Antibody substitutions against a Burkholderiales DUF1840 protein

The target is a DUF1840 domain-containing protein from Burkholderiales.

Target sequence: MLYKFKSKATGDLIMLEPNGRRVLQLIGKSPDPTGIIQPAQMPAAIAALEAAVAQEEAEHKAAEQEAEAKGEKLPPKADTVSLRQRAVPFIDMLRRSEAAGHDVVWGV

Starting antibody Fv, numbered sequentially along each chain: VH: EVQLVESGGGLVQPGGSLRLSCAASGFIFQFSQIHWVRQAPGKGLEWVASINKIVGSTSYADSVKGRFTISADTSKNTAYLQMNSLRAEDTAVYYCARQFDIYFRYWGQGTLVTVSS VL: DIQMTQSPSSLSASVGDRVTITCRASQSIYDFLAWYQQKPGKAPKLLIYSADKLQSGVPSRFSGSRSGTDFTLTISSLQPEDFATYYCQQADGSPRTFGQGTKVEIK

Computed backbone of the complex, before any changes:
């Protein structure tokens, strides 16, 4: 399943299902097949996305530093795209849409 | 520093009501998602309800729908759980938790609700 | 609802032991899995998020892994402060659901 986000302010943004589900839930939207984000909701959504990206990166850096100080390696993890790589295009869409006063929608 | 402090627990008879409070500090409350999670004595964790201030929505576990109402007062940085028509199986420690990303990163220390004749 | 089946329900171990705890999800939850530690009379504390990422301040002896719908929490060398109950929790679906818990006791 793919999420296709649309706004009159931008081109379409396509995400694989797990990435779309995470960003929607992160900003408090149910990850339903259809939905809408209104301009009034966009400042808070952007702030939540930016905060989560910053925290994940800070925690990864802190974990690397602790492991290195103890002569240990971090455990292997699944190869996945970072939250930053998924969130930045969505944040850009939200910023442009807020500025233009247009909704972001999907499944329509 | 994020802090969450629950209050309002106590002893109540079946069919009674209580209102729990979750006083929050150290984050932008008006952009937050707050959850209530309960734990019956000697048992595991059960999600109860959430309020999402980002989009203004609420959600409830089936076991409490129609009886519990989650709300928030941004001016007081406080979330509430109004619990009506209480039953013995609602006896639990009630925690509030702040969602960050999609996980419950911050938790209060809990408040005990005992529903007993 | 997504069921999280956690095992074992309890275990006894000595300081220095390697401990593993498992959770199985009843359907795909991707890597949307958290591990919490809870000591008696205290609130849960987030240890691992996104299946394998350490929360800030969590020692590197804790690790998480995923194979499909199976998730594992490992403590590489058990310390006295690690005796607690551990819960997994899925964050993909509503309602959020937890495993039944694993009590780690001193031998």
């Amino acid at each position: 399943m793919l999420y296709k986000f649309k706004s009159k302010a931008t081109g379409d943004l396509i995400m694989l299902e797990p990435n779309g589900r995470r960003v929607l839930q992160l900003i408090g939207k149910s990850p339903d097949p259809t939905g809408i984000i209104q301009p009034a909701q966009m400042p808070a959504a952007i702030a939540a996305l930016e905060a989560a990206v910053a925290q994940e990166e800070a925690e990864h850096k802190a974990a690397e530093q602790e492991a290195e100080a103890k002569g240990e390696k971090l455990p292997p993890k699944a190869d996945t795209v970072s939250l930053r790589q998924r969130a930045v295009p969505f944040i850009d869409m939200l910023r442009r849409s807020e500025a233009a006063g247009h909704d972001v929608v999907w499944g329509v | 520093e994020v802090q969450l402090v629950e209050s309002g627990g106590g002893l109540v008879q079946p069919g009674g009501s209580l209102r729990l409070s979750c006083a929050a500090s150290g984050f932008i409350f008006q952009f937050s998602q707050i959850h209530w999670v309960r734990q019956a004595p000697g048992k595991g964790l059960e999600w109860v309800a959430s309020i999402n201030k980002i989009v203004g929505s609420t959600s409830y576990a089936d076991s409490v729908k129609g009886r519990f109402t989650i709300s928030a007062d941004t001016s007081k940085n406080t979330a509430y759980l109004q619990m009506n028509s209480l039953r013995a199986e609602d006896t639990a420690v009630y925690y509030c938790a702040r969602q960050f990303d999609i996980y419950f990163r911050y938790w209060g220390q809990g408040t005990l609700v005992t529903v007993s004749s | 609802d997504i069921q999280m089946t956690q095992s074992p329900s309890s275990l006894s171990a000595s300081v220095g032991d390697r401990v593993t705890i498992t959770c199985r999800a009843s359907q795909s939850i991707y890597d949307f899995l958290a591990w919490y530690q809870q000591k008696p009379g205290k609130a849960p504390k987030l240890l691992i998020y996104s299946a394998d990422k350490l929360q800030s301040g969590v020692p590197s002896r804790f690790s998480g892994s995923r194979s499909g719908t199976d998730f594992t929490l490992t403590i590489s060398s058990l310390q006295p402060e690690d005796f607690a109950t551990y819960y997994c929790q899925q964050a993909d679906g509503s309602p959020r659901t937890f495993g039944q818990g694993t009590k780690v006791e001193i031998k």

All structures here are computed, and every verdict on binding comes from assessing their interfaces, not from measurement.

Round 1 changes heavy Asp101 to Leu, and computed binding goes up. The aspartate forms a salt bridge with target Arg22 and touches Ala52, but it also sits near the like charge of target Glu56. Leucine gives up the bridge and rests against both Ala52 and Glu56. Removing the repulsion and adding nonpolar contact probably outweigh the lost ion pair. This design becomes the running best.

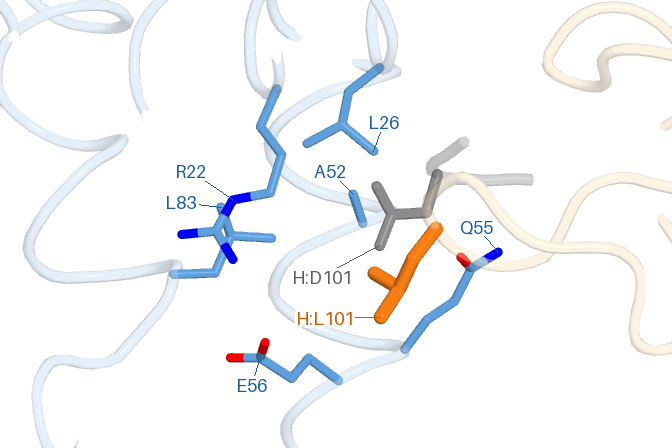
Heavy Asp101 to Leu near target Arg22, Ala52 and Glu56, with the old side chain gray, the new one orange and target residues blue. Dashes in these pictures mark polar contacts in a single prediction; the text counts only contacts that most of the models share.

Round 2 combines heavy Leu101 to Ile with heavy Ile102 to Asn. The predicted effect is strongly negative. Leu101 lies against target Ala52 and Glu56, and Ile102 against target Leu26, whereas the variant cannot be placed reliably. Branching nearer the backbone at 101 or a polar amide beside Leu26 could be responsible. Neither is kept.

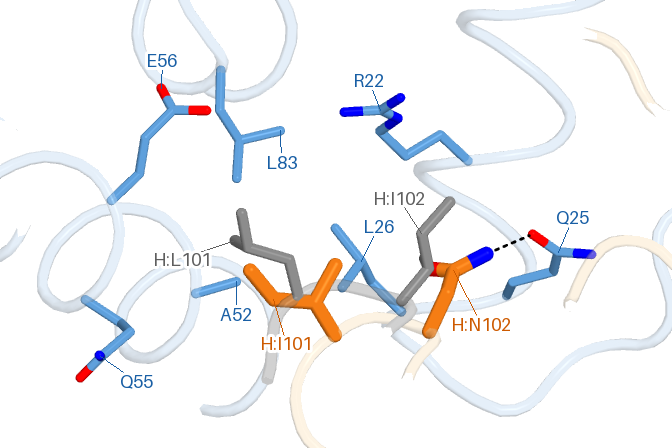
Heavy Leu101 to Ile and Ile102 to Asn, with target Leu26, Ala52 and Glu56.

Round 3 tries heavy Gln33 to Phe and heavy Leu101 to Tyr, a pair computed to be highly unfavorable. Gln33 hydrogen bonds to the backbone of target Gln25 and Leu26, which a phenyl ring cannot do, and tyrosine may crowd the leucine's site. With no dependable model of the complex, both explanations remain guesses.

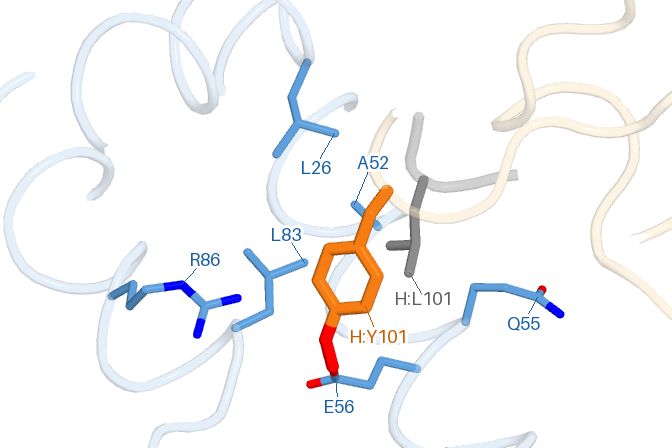
Heavy Leu101 to Tyr, with target Leu26, Ala52 and Glu56.

Round 4 makes heavy Ile102 to Leu and light Tyr30 to Phe, and the result outperforms the running best in silico. Leu102 keeps the contact with target Leu26 and adds Gln25. Phe30 loses the tyrosine's hydrogen bond to target Glu17 but lies across Glu17, Pro18 and Arg21. Light Lys53 also gains contact with target Lys77. Broader packing may explain the gain, though neither substitution can claim it alone. Both are carried forward.

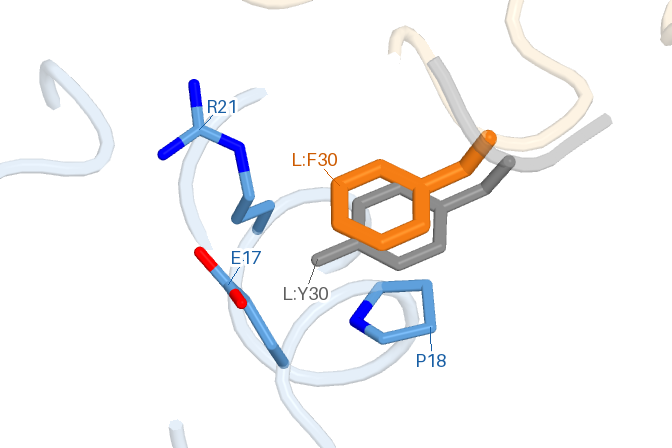
Light Tyr30 to Phe, with target Glu17, Pro18 and Arg21.

In round 5, heavy Leu101 to Gly accompanies light Phe30 to Tyr. Computed binding goes down sharply, and the antibody's placement becomes uncertain. Earlier designs dock with Tyr30, so suspicion falls on the glycine, which offers target Ala52 and Glu56 no side chain and may loosen heavy CDR3. The running best stands.

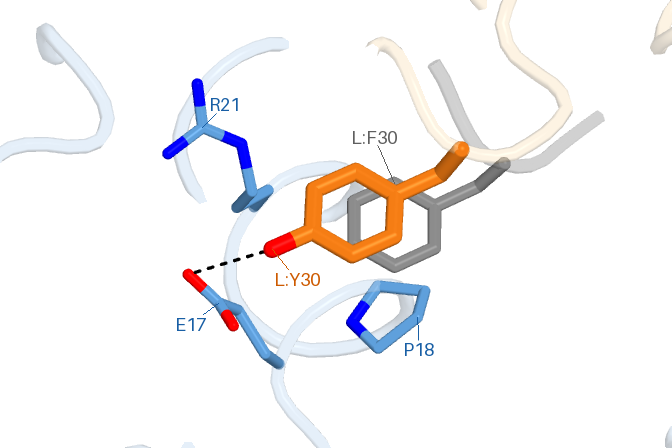
Light Phe30 to Tyr, with target Glu17, Pro18 and Arg21.

Round 6 pairs light Phe30 to Ile with light Ala91 to Gly, and is predicted to be very harmful. Of the ring's partners, target Glu17, Pro18 and Arg21, isoleucine retains only Pro18. Position 91 loses its backbone hydrogen bond to target Gln25, perhaps because glycine makes the loop more flexible. Either loss could matter.

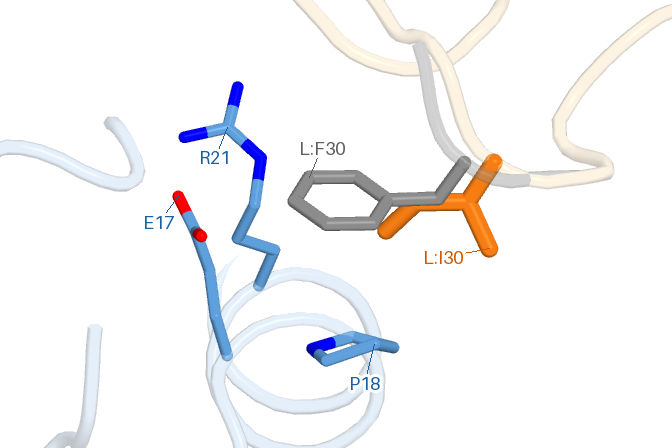
Light Phe30 to Ile, with target Glu17, Pro18 and Arg21.

Round 7 introduces heavy Ile54 to Val and heavy Arg105 to Pro. The variant badly underperforms in silico, and no trustworthy arrangement of the complex emerges. Ile54 fits against target Ile27, Ala44 and Ala48, a nonpolar patch that the shorter valine may fill less well. Proline cannot replace the salt bridge from Arg105 to target Glu59 and may also bend the loop.

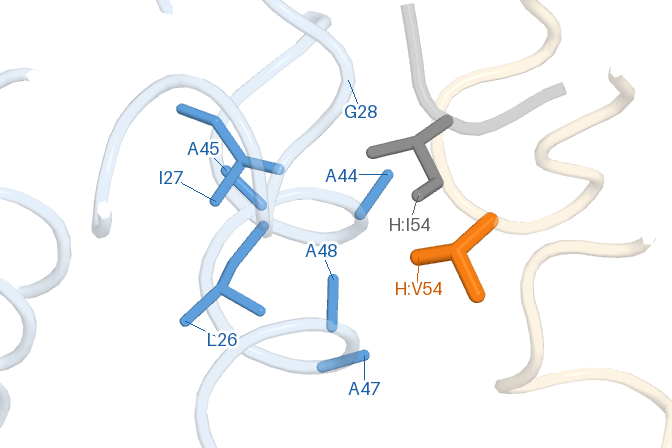
Heavy Ile54 to Val, with target Ile27, Ala44 and Ala48.

Round 8 takes heavy Ser57 to Val and light Asp92 to Arg, with a large negative predicted effect. Ser57 only grazes target Gly28 at this stage, while Asp92 holds target Arg21 through a salt bridge and a backbone hydrogen bond. Reversing that charge would put two arginines together. This is a plausible cause, but the variant's position is unresolved and the valine may contribute.

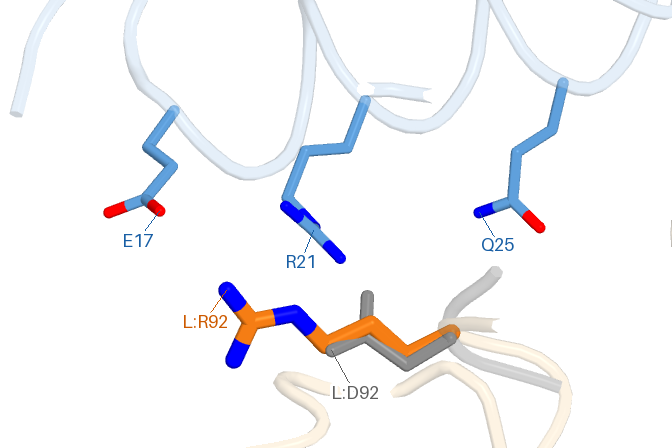
Light Asp92 to Arg, laid onto the earlier design's pose, with target Glu17, Arg21 and Gln25.

Round 9 tests light Phe32 to Tyr alone, and computed binding goes down. Both rings contact target Pro18 and Arg22. Tyrosine even adds a hydrogen bond to the Pro18 backbone, and heavy Leu101 gains a backbone hydrogen bond to target Gln55. The contacts do not explain the decline, a reminder that extra hydrogen bonds need not improve a design. Phe32 stays.

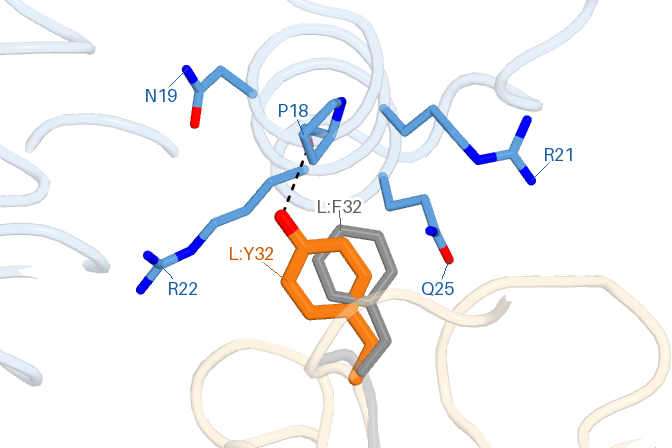
Light Phe32 to Tyr, with target Pro18, Arg21 and Arg22.

Round 10 joins heavy Val55 to Asp with heavy Leu102 to Tyr, which is computed to be strongly unfavorable. Val55 sits against target Gly28 and Lys29, and Leu102 against target Gln25 and Leu26. The variant yields no reliable docking. Burying a charge at 55 or fitting a large ring at 102 could each be costly.

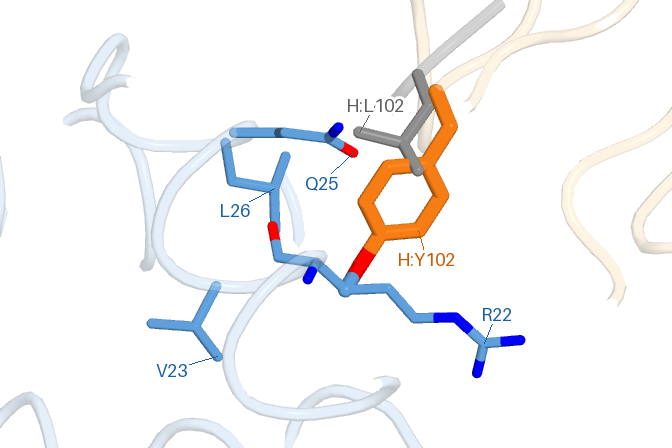
Heavy Leu102 to Tyr, with target Arg22, Gln25 and Leu26.

Round 11 makes the single substitution heavy Phe100 to Ser. It is predicted to be very harmful. The ring lies along target Gln55 and Glu59, whereas serine scarcely reaches Gln55. Light Tyr49 also loses its packing against Glu59, and a new hydrogen bond from light Ser56 to target Glu66 evidently does not compensate. Polar target residues have methylene groups too, and the ring seems to make use of them.

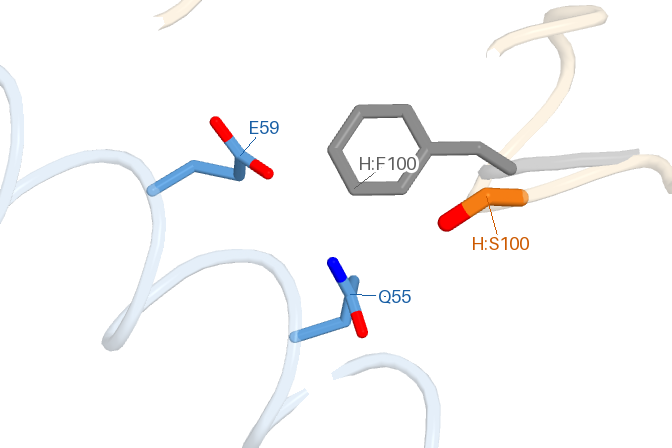
Heavy Phe100 to Ser, with target Gln55 and Glu59.

Round 12 changes heavy Leu101 to Asn, and computed binding goes down steeply. Asparagine leaves target Ala52 and Glu56 and touches Leu26 instead, while light Tyr49 and light Gln55 lose interactions with target Glu59. Asparagine is uncharged, so avoiding repulsion is apparently not enough here. Together with round 1, this suggests that leucine's nonpolar surface matters.

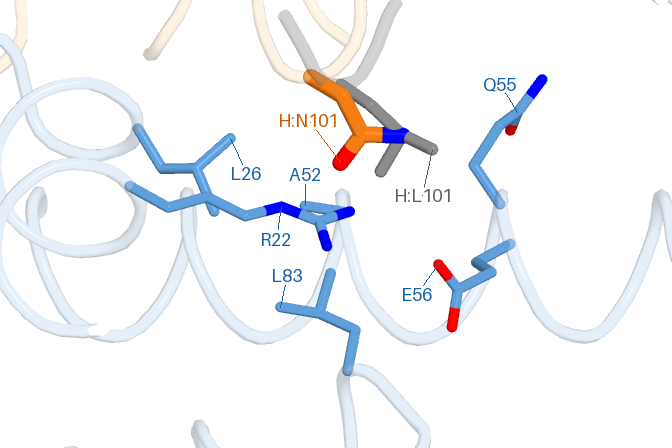
Heavy Leu101 to Asn, with target Leu26, Ala52 and Glu56.

Round 13 combines heavy Asn52 to Thr and light Ala91 to Glu, and underperforms by a wide margin in silico. Threonine still touches target Gly28 but lacks the asparagine's hydrogen bond to its backbone. Glu91 loses the backbone hydrogen bond to target Gln25, and heavy Ile54 slips off target Ile27. The damage cannot be assigned to either substitution.

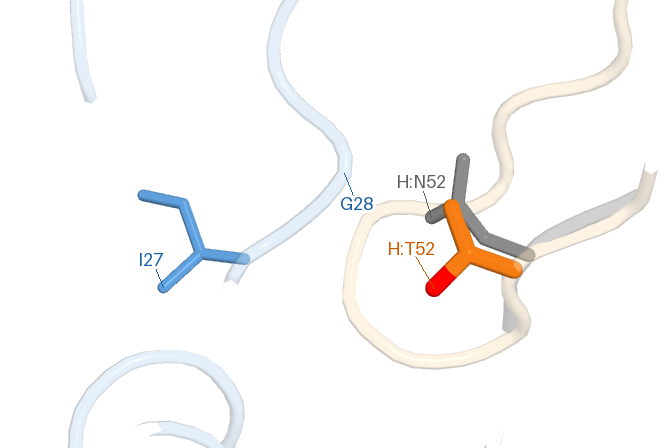
Heavy Asn52 to Thr, with target Ile27 and Gly28.

Round 14 brings heavy Phe31 to Val and light Gly93 to Ser, and the predicted effect is positive. Position 31 shifts from target Ala44 and Ala47 to Ala47 and Ala48, and heavy Ile54 gains target Ala45. Ser93 brushes target Arg21 and Gln25, where glycine has no consistent contact. Valine may sit more snugly on the alanine-rich helix, or serine may steady its loop. Both enter the running best.

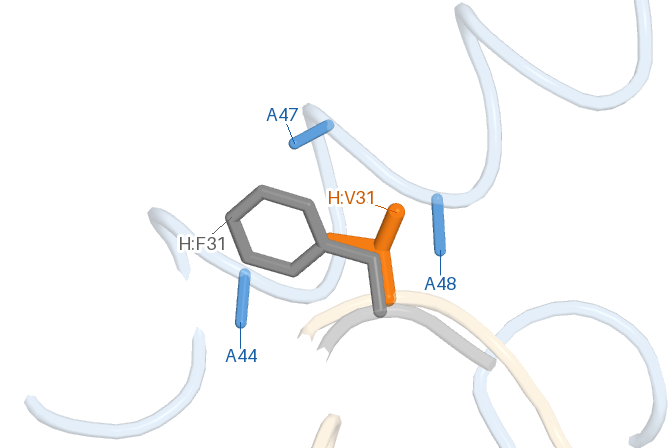
Heavy Phe31 to Val, with target Ala44, Ala47 and Ala48.

Round 15 tries heavy Asn52 to His, which is computed to be unfavorable. Histidine touches target Gly28 without the backbone hydrogen bond, and heavy Ile54 loses target Ile27, Ala45 and Ala48. Threonine shows a similar pattern in round 13, so the asparagine's bond probably helps seat heavy CDR2.

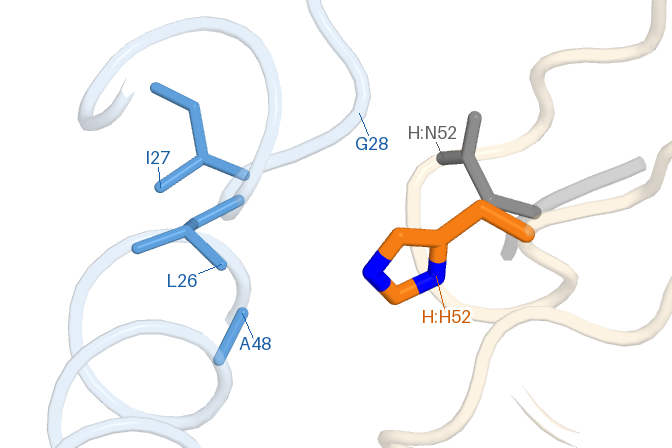
Heavy Asn52 to His, with target Ile27, Gly28 and Ala48.

In round 16, heavy Ser57 to Ile makes computed binding go down markedly. In the current running best, Ser57 hydrogen bonds to the backbone of target Gly28. Isoleucine has no hydroxyl and makes only glancing contact. A small polar side chain seems to suit this spot, consistent with the valine variant in round 8.

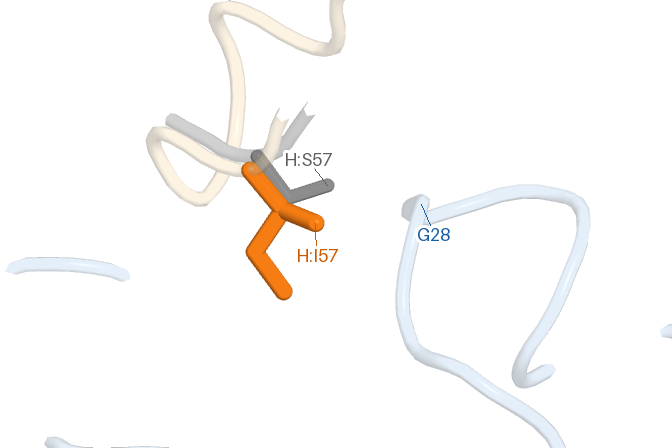
Heavy Ser57 to Ile, with target Gly28.

Round 17 applies heavy Asn52 to His and heavy Ser57 to Ile together, and is predicted to be very harmful. Ile57 now rests on target Gly28, but His52 merely skims the surface and both hydrogen bonds to Gly28 are gone. Heavy Ile54 again loses target Ile27, Ala45 and Ala48. Neither substitution rescues the other.

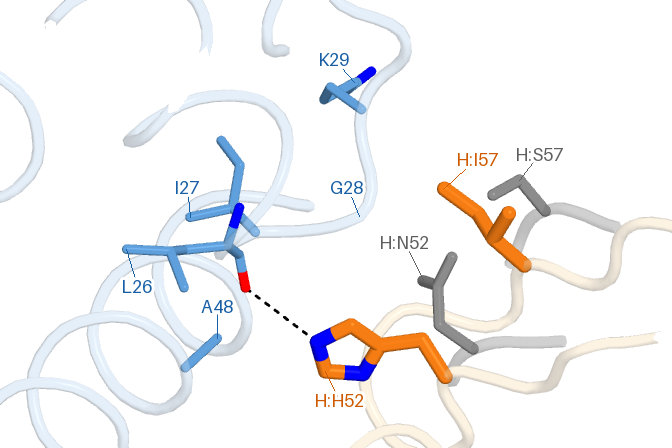
Heavy Asn52 to His and Ser57 to Ile, with target Ile27, Gly28 and Ala48.

The best design overall comes from round 14. It carries heavy Val31, Leu101 and Leu102 with light Phe30 and Ser93. Its interface is modelled with confidence, and it far outperforms the start in silico.

Final sequence: VH: EVQLVESGGGLVQPGGSLRLSCAASGFIFQVSQIHWVRQAPGKGLEWVASINKIVGSTSYADSVKGRFTISADTSKNTAYLQMNSLRAEDTAVYYCARQFLLYFRYWGQGTLVTVSS VL: DIQMTQSPSSLSASVGDRVTITCRASQSIFDFLAWYQQKPGKAPKLLIYSADKLQSGVPSRFSGSRSGTDFTLTISSLQPEDFATYYCQQADSSPRTFGQGTKVEIK

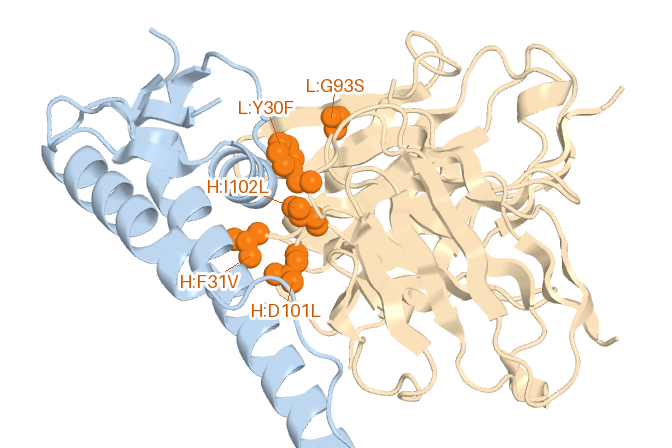
The final complex, with the target pale blue, the antibody pale orange and side chains that differ from the start as orange spheres.

The predictions favor nonpolar side chains against this target's helices. Single substitutions support heavy Phe100 along target Gln55 and Glu59, heavy Leu101 against target Ala52 and Glu56, and light Phe32 at target Pro18 and Arg22. Paired substitutions, less decisively, favor heavy Val31 and Ile54 on the target's alanine patch, heavy Leu102 at target Leu26, and light Phe30 across target Glu17, Pro18 and Arg21.

Around the backbone of target Gly28, the predictions favor small hydrogen bonding side chains, heavy Asn52 and Ser57. The best model also retains heavy Gln33 at the backbone of target Gln25 and Leu26, light Ala91 at target Gln25, and salt bridges from light Asp92 to target Arg21 and heavy Arg105 to target Glu59, although none is tested alone. The choices to avoid, by these predictions, are small polar residues at heavy 100 or 101, a hydroxyl on the light 32 ring, bulkier replacements at heavy 52 or 57, and probably like charges facing target Glu56 or Arg21.